The target is a halobacterial output domain-containing protein from Rhodobacterales.

Target sequence: MRLEPTPEGGFVIDAQDLGPLLGVDAAQVPDLMREGHLTRRFERGEGEDLGRFRLTFRYGTVTVRLVLTADGTVIEQSRILGAVPS

Starting nanobody, numbered sequentially along the chain: QVQLVESGGGMVQPGGSLRLSCAASGFIFSLHTMSWVRRAPGKGPEWVSTIRVFTGRTSYADSVKGRFTISRDNAKNTLYLQMNSLKPEDTALYYCTAEPGNIGGRIYVQPPYWGQGTQVTVSS

Modelled complex:
Amino acid sequence: MRLEPTPEGGFVIDAQDLGPLLGVDAAQVPDLMREGHLTRRFERGEGEDLGRFRLTFRYGTVTVRLVLTADGTVIEQSRILGAVPS
Amino acid sequence: QVQLVESGGGMVQPGGSLRLSCAASGFIFSLHTMSWVRRAPGKGPEWVSTIRVFTGRTSYADSVKGRFTISRDNAKNTLYLQMNSLKPEDTALYYCTAEPGNIGGRIYVQPPYWGQGTQVTVSS
């Protein structure tokens, strides 16, 4: 999977791709984010992780992490189920 | 270059009102979701309110519901926060933020743009 990089140094993911990863309807994704029920976090790697980026999405008990290179290529993906502290 | 400049802060007594403004430049204002975030002394950032791109739908933190009103004027590239019935716990540095709108199910994941903040102090 590859995400589109933005000129601002971030990435774009389609709701059609993100929804299934979290177990939610793609059509609900934008509203769930606006309401704060679905959260997103951007992290830029430093040191040994320079040139890598981590995106974390949380909804309910589901946590999805994507590790990307600068061109948006997903090199690692994890999905964690259960009561994980924020 | 992107700029967000907050104004309208000041000192006010409990029960008073203030209206904050945020003047935006360097991006297409009408394509961005705008939010207010505040930092009280000794605390981390606390989300206050959001006005969504396109629909204009608003949302508020429980602590400010019924007292604060967010609005925007796309023609003037300006975001507002009307703050009524102010309490001492509303004392904080208030920032506006901007994030690109999700267009056609495209979810942007990037750091938001931030202003420098305007101080609001509520004390007797």

All structures and binding effects described here are inferred by computation, not observed in experiments.

The first step mutates the binder's Ile107, in CDR3, to Asp. Carrying this mutation, the nanobody is predicted to bind more weakly than its parent, the starting design, which is kept. Ile107 forms a backbone hydrogen bond with the target's Ile13 and rests its side chain against Ile13, Val29 and Met33. The variant cannot be placed reliably on the target, but a carboxylate would probably pay heavily for giving up water among such nonpolar neighbors.

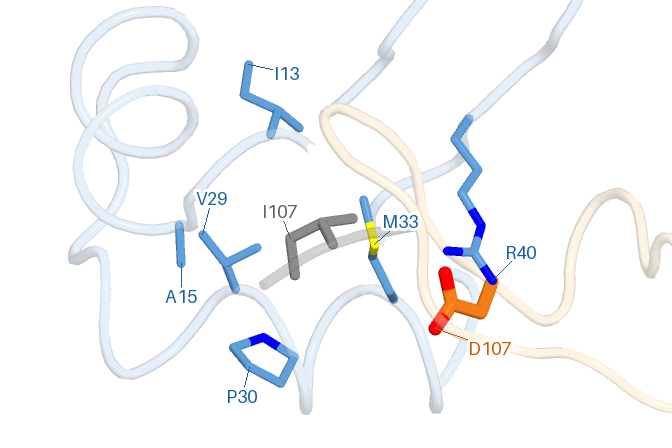
Ile107 to Asp, overlaid on the parent's pose, with the old side chain gray, the new one orange, and target Ile13, Ala15, Val29, Pro30, Met33 and Arg40 blue. Each close-up shows one of several predicted models, with close polar atoms joined by dashes; the text follows the consensus of the predictions, so the two can differ.

The next step combines Pro100 to Leu and Gly105 to Asn, both in CDR3. Against the target, this variant is predicted to perform better, and it becomes the parent. Pro100 has no lasting contact, whereas Leu100 hydrogen bonds through its backbone to target Arg40. Asn105 keeps the glycine's backbone bond to target Ala15 and adds packing against that residue. Either gain could matter, and since they arrive together, neither mutation can take the credit alone.

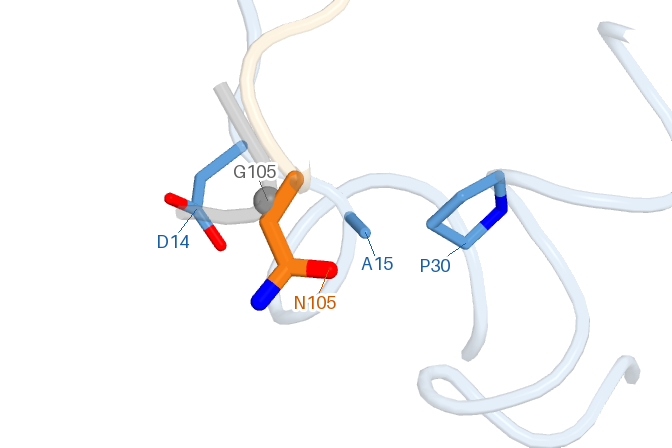
Gly105 to Asn, beside target Asp14, Ala15 and Pro30.

Further along CDR3, Gln110 is mutated to Arg. The variant looks like a worse binder in the prediction, so glutamine stays. Gln110 hydrogen bonds to target Thr6 and lies against Glu8, in a target loop. Arginine trades these contacts for a salt bridge with Glu8. Pairing opposite charges does not guarantee a gain, and here it may not repay the cost of desolvating and ordering a long side chain.

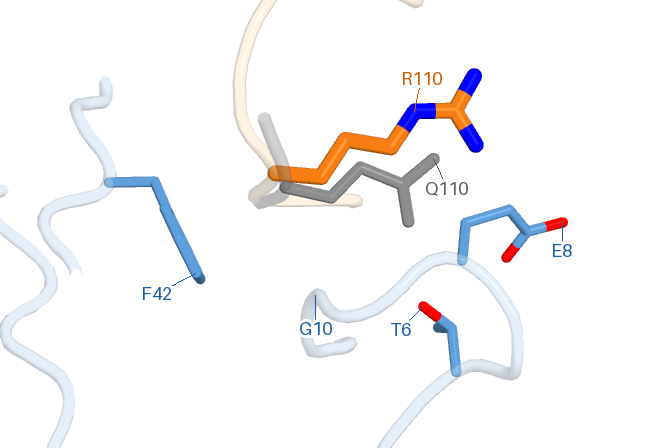
Gln110 to Arg, with target Thr6, Glu8, Gly10 and Phe42.

Gly104 to Trp and Val109 to Glu enter CDR3 together. The computed verdict is strongly detrimental, and both are dropped. In the parent, Gly104 only grazes target Pro30, while Val109 pairs its backbone with target Phe11 and nestles among Arg40, Phe42, Leu55 and Phe57. The variant has no dependable modelled position. Burying a charge in that largely hydrophobic patch is a plausible cause, though the bulky tryptophan could also disturb the loop.

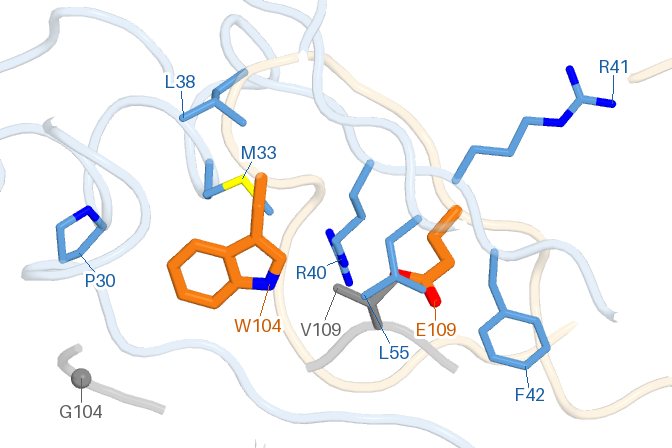
Val109 to Glu and Gly104 to Trp, overlaid on the parent's pose, with target Pro30, Met33, Arg40, Phe42 and Leu55.

The following step takes Tyr108 to Thr in CDR3. In the model, this seems inconsequential for binding, and the parent keeps its tyrosine. Threonine preserves the backbone hydrogen bond to target Arg40 but gives up the ring's packing against Thr6 and Val12. The binder's Gln110 also loses its contacts with target Thr6 and Glu8, while its Asn102 settles against target Met33. Either that gain compensates, or the lost contacts contribute little.

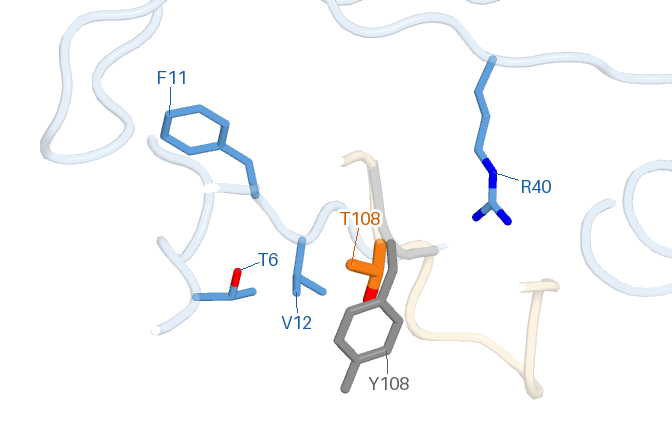
Tyr108 to Thr, near target Thr6, Phe11, Val12 and Arg40.

When you put Gly104 to Tyr and Gln110 to Lys into CDR3, predicted affinity falls sharply, and the parent stands. The variant yields no trustworthy arrangement to compare with the parent's, where Gly104 brushes target Pro30 and Gln110 engages target Thr6 and Glu8. Both variants with an aromatic residue at 104 fare very badly, hinting that the loop needs glycine's small size or flexibility. Each carries another suspect mutation, however, so this remains unproven.

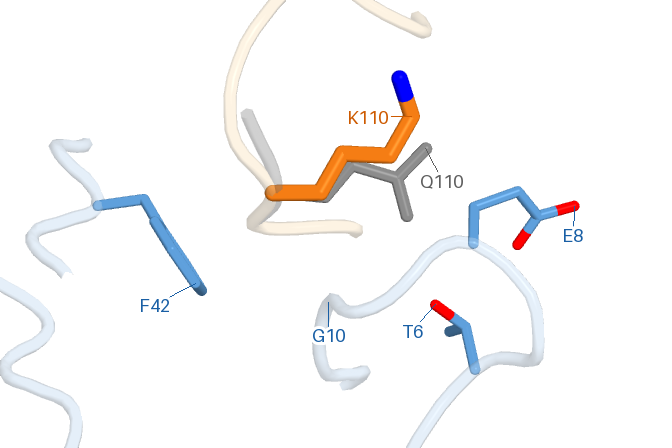
Gln110 to Lys, with target Thr6, Glu8, Gly10 and Phe42.

Near the start of CDR3, Glu99 is mutated to Asp. With this mutation, the nanobody is expected to bind more strongly, and the variant becomes the parent. Both acids form a salt bridge with Arg40, on a target strand, so the contacts alone do not explain the gain. Aspartate is shorter by a methylene group and may hold the same charge in a better position, with less flexibility to lose.

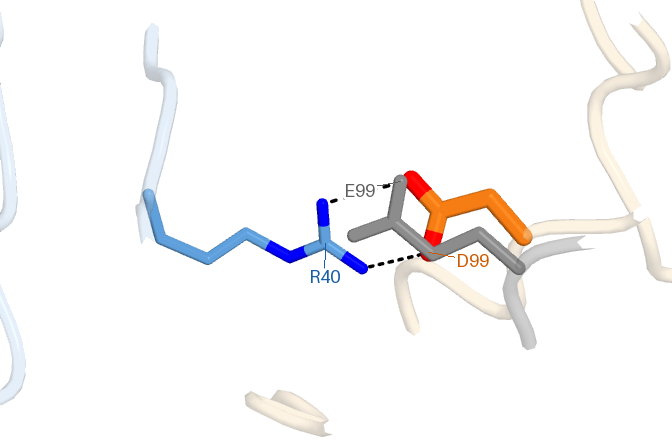
Glu99 to Asp, beside target Arg40.

Next comes Arg106 to Met, also in CDR3. The variant performs worse against the target in the model, and arginine is retained. Arg106 both lies against target Val12 and forms a salt bridge with target Glu4. Methionine mimics the aliphatic stem and keeps the Val12 contact, but it has no charge to offer Glu4. This suggests that the positive tip contributes something packing cannot replace.

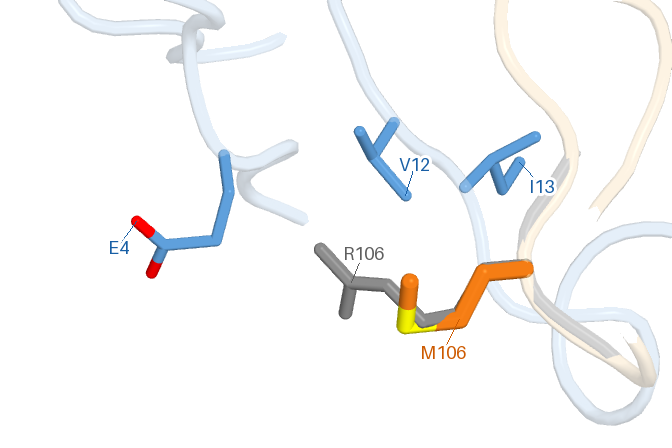
Arg106 to Met, with target Glu4, Val12 and Ile13.

Another CDR3 step mutates Asn102 to Leu. The modelled variant looks like a better binder and takes over as the parent. Asparagine merely skims Pro30, Met33 and Arg34 on a target helix, whereas leucine packs against each of them. A nonpolar side chain probably suits this surface of proline ring, methionine and arginine stem. Nearby, packing against target Ala15 passes from the binder's Asn105 to its Ile107.

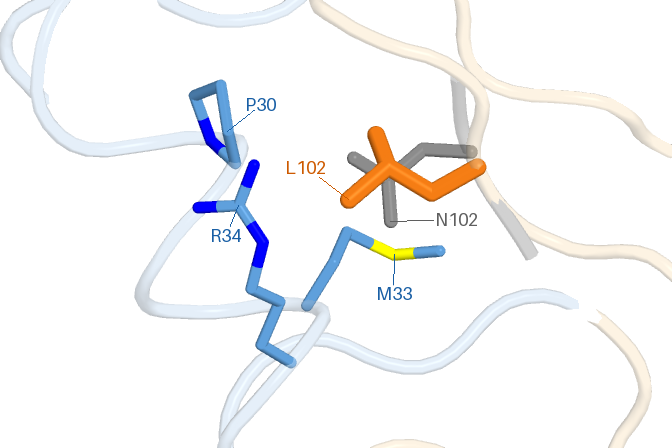
Asn102 to Leu, with target Pro30, Met33 and Arg34.

In CDR2, Phe54 is mutated to Ile. The prediction judges this highly detrimental, so phenylalanine remains. Both side chains rest against target Arg34, which leaves the size of the loss unexplained by the contacts. One possibility is that a flat aromatic ring meets arginine in a way that a branched aliphatic group cannot, through broader stacking or a cation–π interaction.

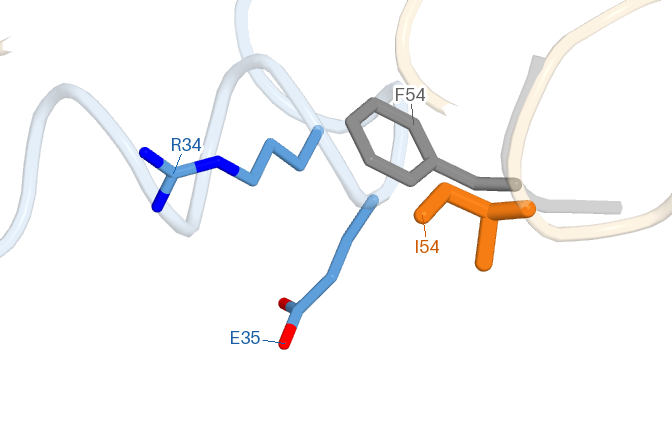
Phe54 to Ile, with the parent overlaid on the variant's pose, near target Arg34 and Glu35.

Back in CDR3, Asp99 is mutated to Pro. Placed in the parent, this appears very unfavorable to predicted binding, and it is not carried forward. Asp99 supplies the salt bridge to target Arg40, which proline cannot form. Proline also restricts the backbone and might redirect the loop from its base. The variant's placement is too uncertain to separate these explanations.

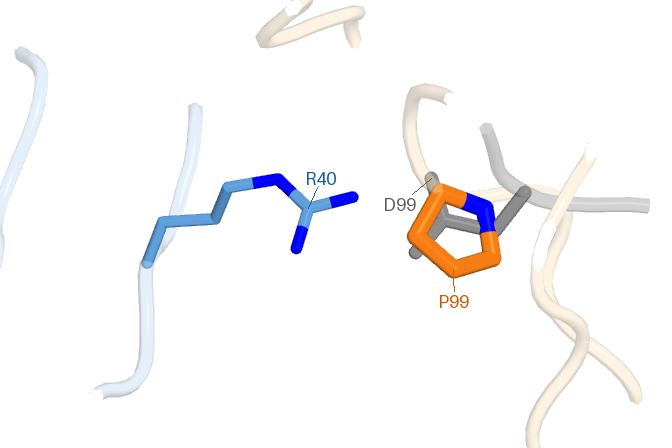
Asp99 to Pro, beside target Arg40.

When you introduce Leu100 to Asn at the neighboring position, computed affinity drops steeply, and leucine stays. The backbone hydrogen bond to target Arg40 disappears, and asparagine finds no stable contact in its place. A side-chain mutation can thus remove a main-chain interaction, perhaps because leucine helps the loop adopt the shape that presents its backbone to the target.

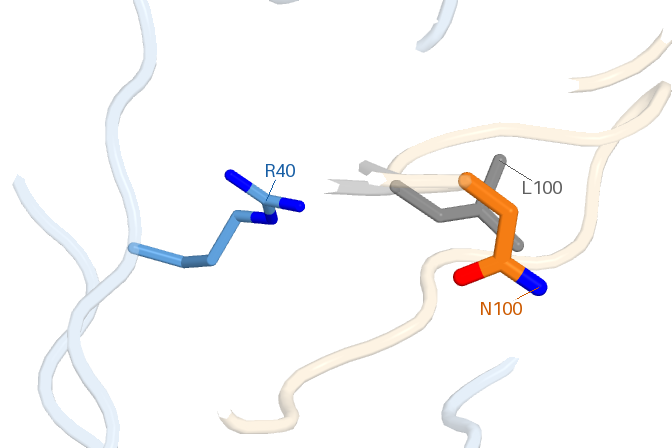
Leu100 to Asn, beside target Arg40.

The next step mutates Asn105 to Asp in CDR3. Carrying it, the nanobody is predicted to bind about as well as the parent, which is kept. The backbone bond to target Ala15 survives. The new carboxylate sits close to the like charge of target Asp14, but the binder's Arg106 gains a salt bridge with that same aspartate. The repulsion and attraction may roughly cancel.

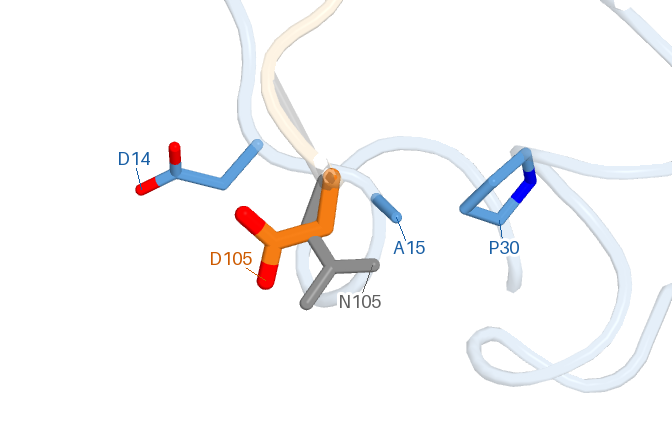
Asn105 to Asp, with target Asp14, Ala15 and Pro30.

Ile107 to Pro follows in the same loop. Against the target, this variant is computed to perform far worse, and it is set aside. Proline retains a backbone bond to target Ile13 and contact with Ala15 and Met33, but loses the packing against Ile13, Leu18 and Val29. Its neighbors rearrange too: Asn105 leaves target Ala15 for Pro30 and Arg34, Gln110 releases target Thr6 and Glu8, and Tyr108 hydrogen bonds to Thr6 instead. Proline probably both underfills the hydrophobic patch and distorts the loop.

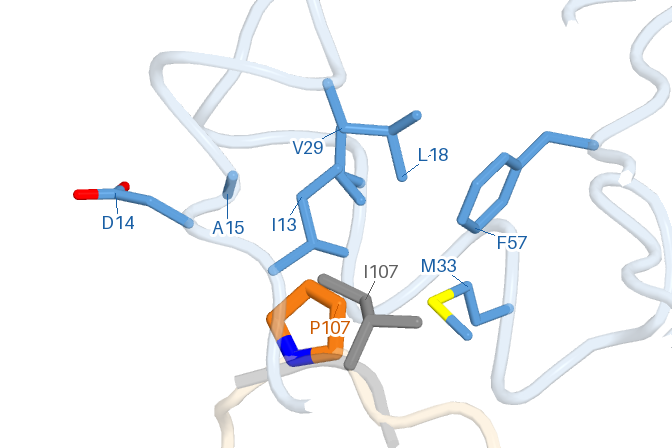
Ile107 to Pro, among target Ile13, Ala15, Leu18, Val29 and Met33.

Phe54 to Tyr in CDR2 is then paired with Leu102 to Ile in CDR3. The variant looks like a poorer binder in the model, and neither mutation is kept. Tyr54 still lies against target Arg34, while Ile102 touches target Pro30 and Met33 but no longer Arg34. The binder's Asn105 regains packing against target Ala15. Isoleucine's different branching may fit the helix less well, although the added hydroxyl at 54 could equally be responsible.

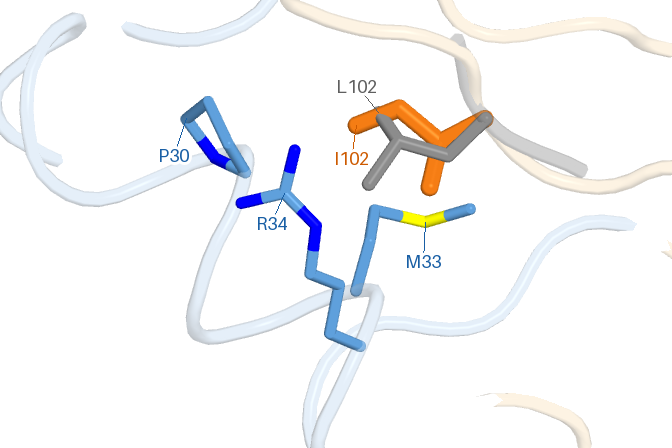
Leu102 to Ile, with target Pro30, Met33 and Arg34.

Toward the end of CDR3, Pro111 is mutated to Phe. The predicted effect is severely detrimental, leaving the parent unchanged. Phenylalanine keeps proline's contact with target Phe42 and also reaches Arg44. Elsewhere in the binder, Asn105 gains packing against target Ala15, and Gln110 loses its packing against target Glu8. These shifts hardly account for so large a loss, so proline's compact, rigid ring may matter mainly for loop shape.

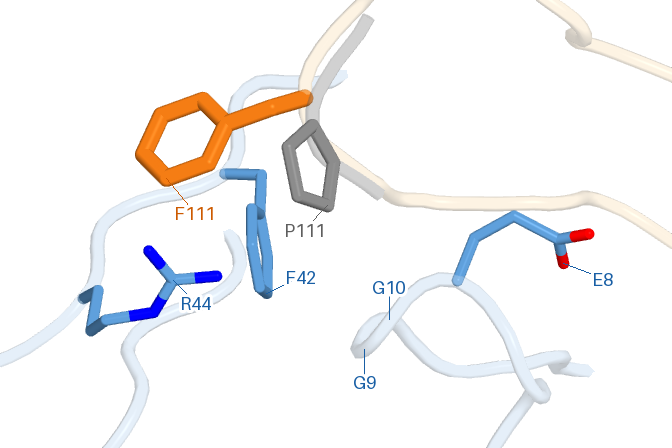
Pro111 to Phe, near target Glu8, Gly9, Gly10, Phe42 and Arg44.

The following step takes Arg106 to Lys in CDR3. It seems to make little difference to predicted binding, and the parent keeps arginine. Lysine maintains the packing against target Val12 and forms a salt bridge with target Asp14 in place of Glu4. Read alongside the methionine variant, this suggests that a positive charge is useful here and that either nearby acid can serve as its partner.

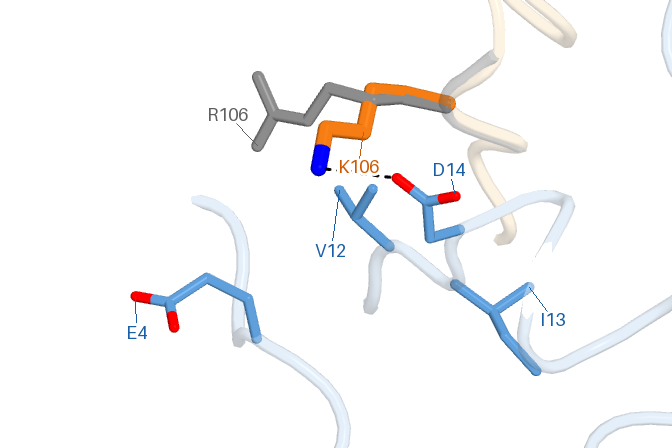
Arg106 to Lys, with target Glu4, Val12, Ile13 and Asp14.

When you combine Phe54 to Asn in CDR2 with Leu100 to Arg in CDR3, expected affinity falls a long way, and the parent is retained. Asn54 still contacts target Arg34, and Arg100 keeps the backbone bond to target Arg40. The losses appear elsewhere, as the binder's Ile107 slips off target Leu18 and Val29 and its Tyr113 loses a hydrogen bond to target Glu8. Removing the ring at 54 or placing a positive charge near Arg40 could each contribute.

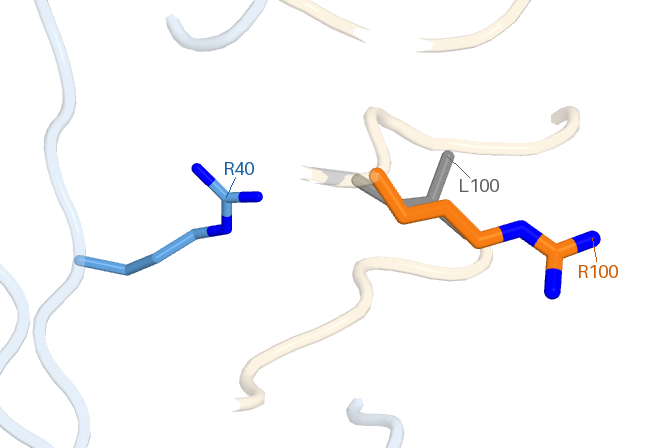
Leu100 to Arg, beside target Arg40.

The best design in the series carries Glu99 to Asp, Pro100 to Leu, Asn102 to Leu and Gly105 to Asn. It is predicted to bind far better than the starting nanobody, and its interface is modelled with confidence.

Its sequence: QVQLVESGGGMVQPGGSLRLSCAASGFIFSLHTMSWVRRAPGKGPEWVSTIRVFTGRTSYADSVKGRFTISRDNAKNTLYLQMNSLKPEDTALYYCTADLGLIGNRIYVQPPYWGQGTQVTVSS

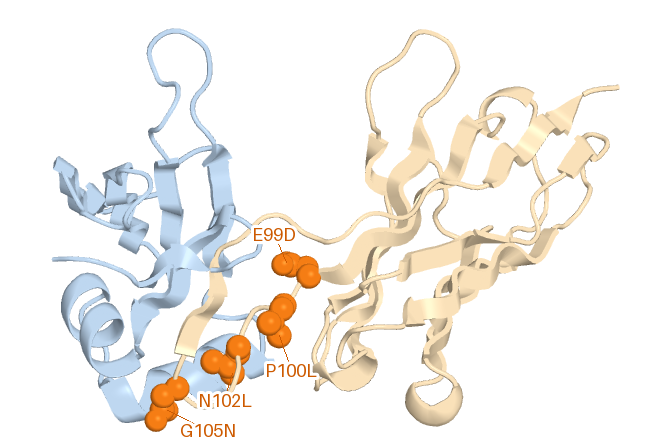
The whole final complex, with the target pale blue, the binder pale orange, and the side chains that differ from the start as orange spheres.

For this target, the predictions favor a CDR3 that pairs its backbone with target Phe11, Ile13 and Ala15 and sets hydrophobic side chains into the adjoining surface. Ile107 covers the patch around target Ile13, Leu18, Val29 and Met33, Val109 meets target Phe42, Leu55 and Phe57, and Leu102 lies along the target helix from Pro30 to Arg34. Around this core, they favor Asp99 and Leu100 to engage target Arg40, Phe54 against target Arg34, and arginine or lysine at 106. Gln110 and Pro111 are preferred to the replacements tried, whereas position 105 accepts Asn or Asp and position 108 accepts Tyr or Thr.

In the binder, the predictions argue against aspartate at 107, proline at 99 or 107, isoleucine at 54, asparagine at 100, arginine at 110, phenylalanine at 111 and loss of the charge at 106. Aromatic residues at 104 and an acid at 109 also look risky, although those appear only alongside other mutations.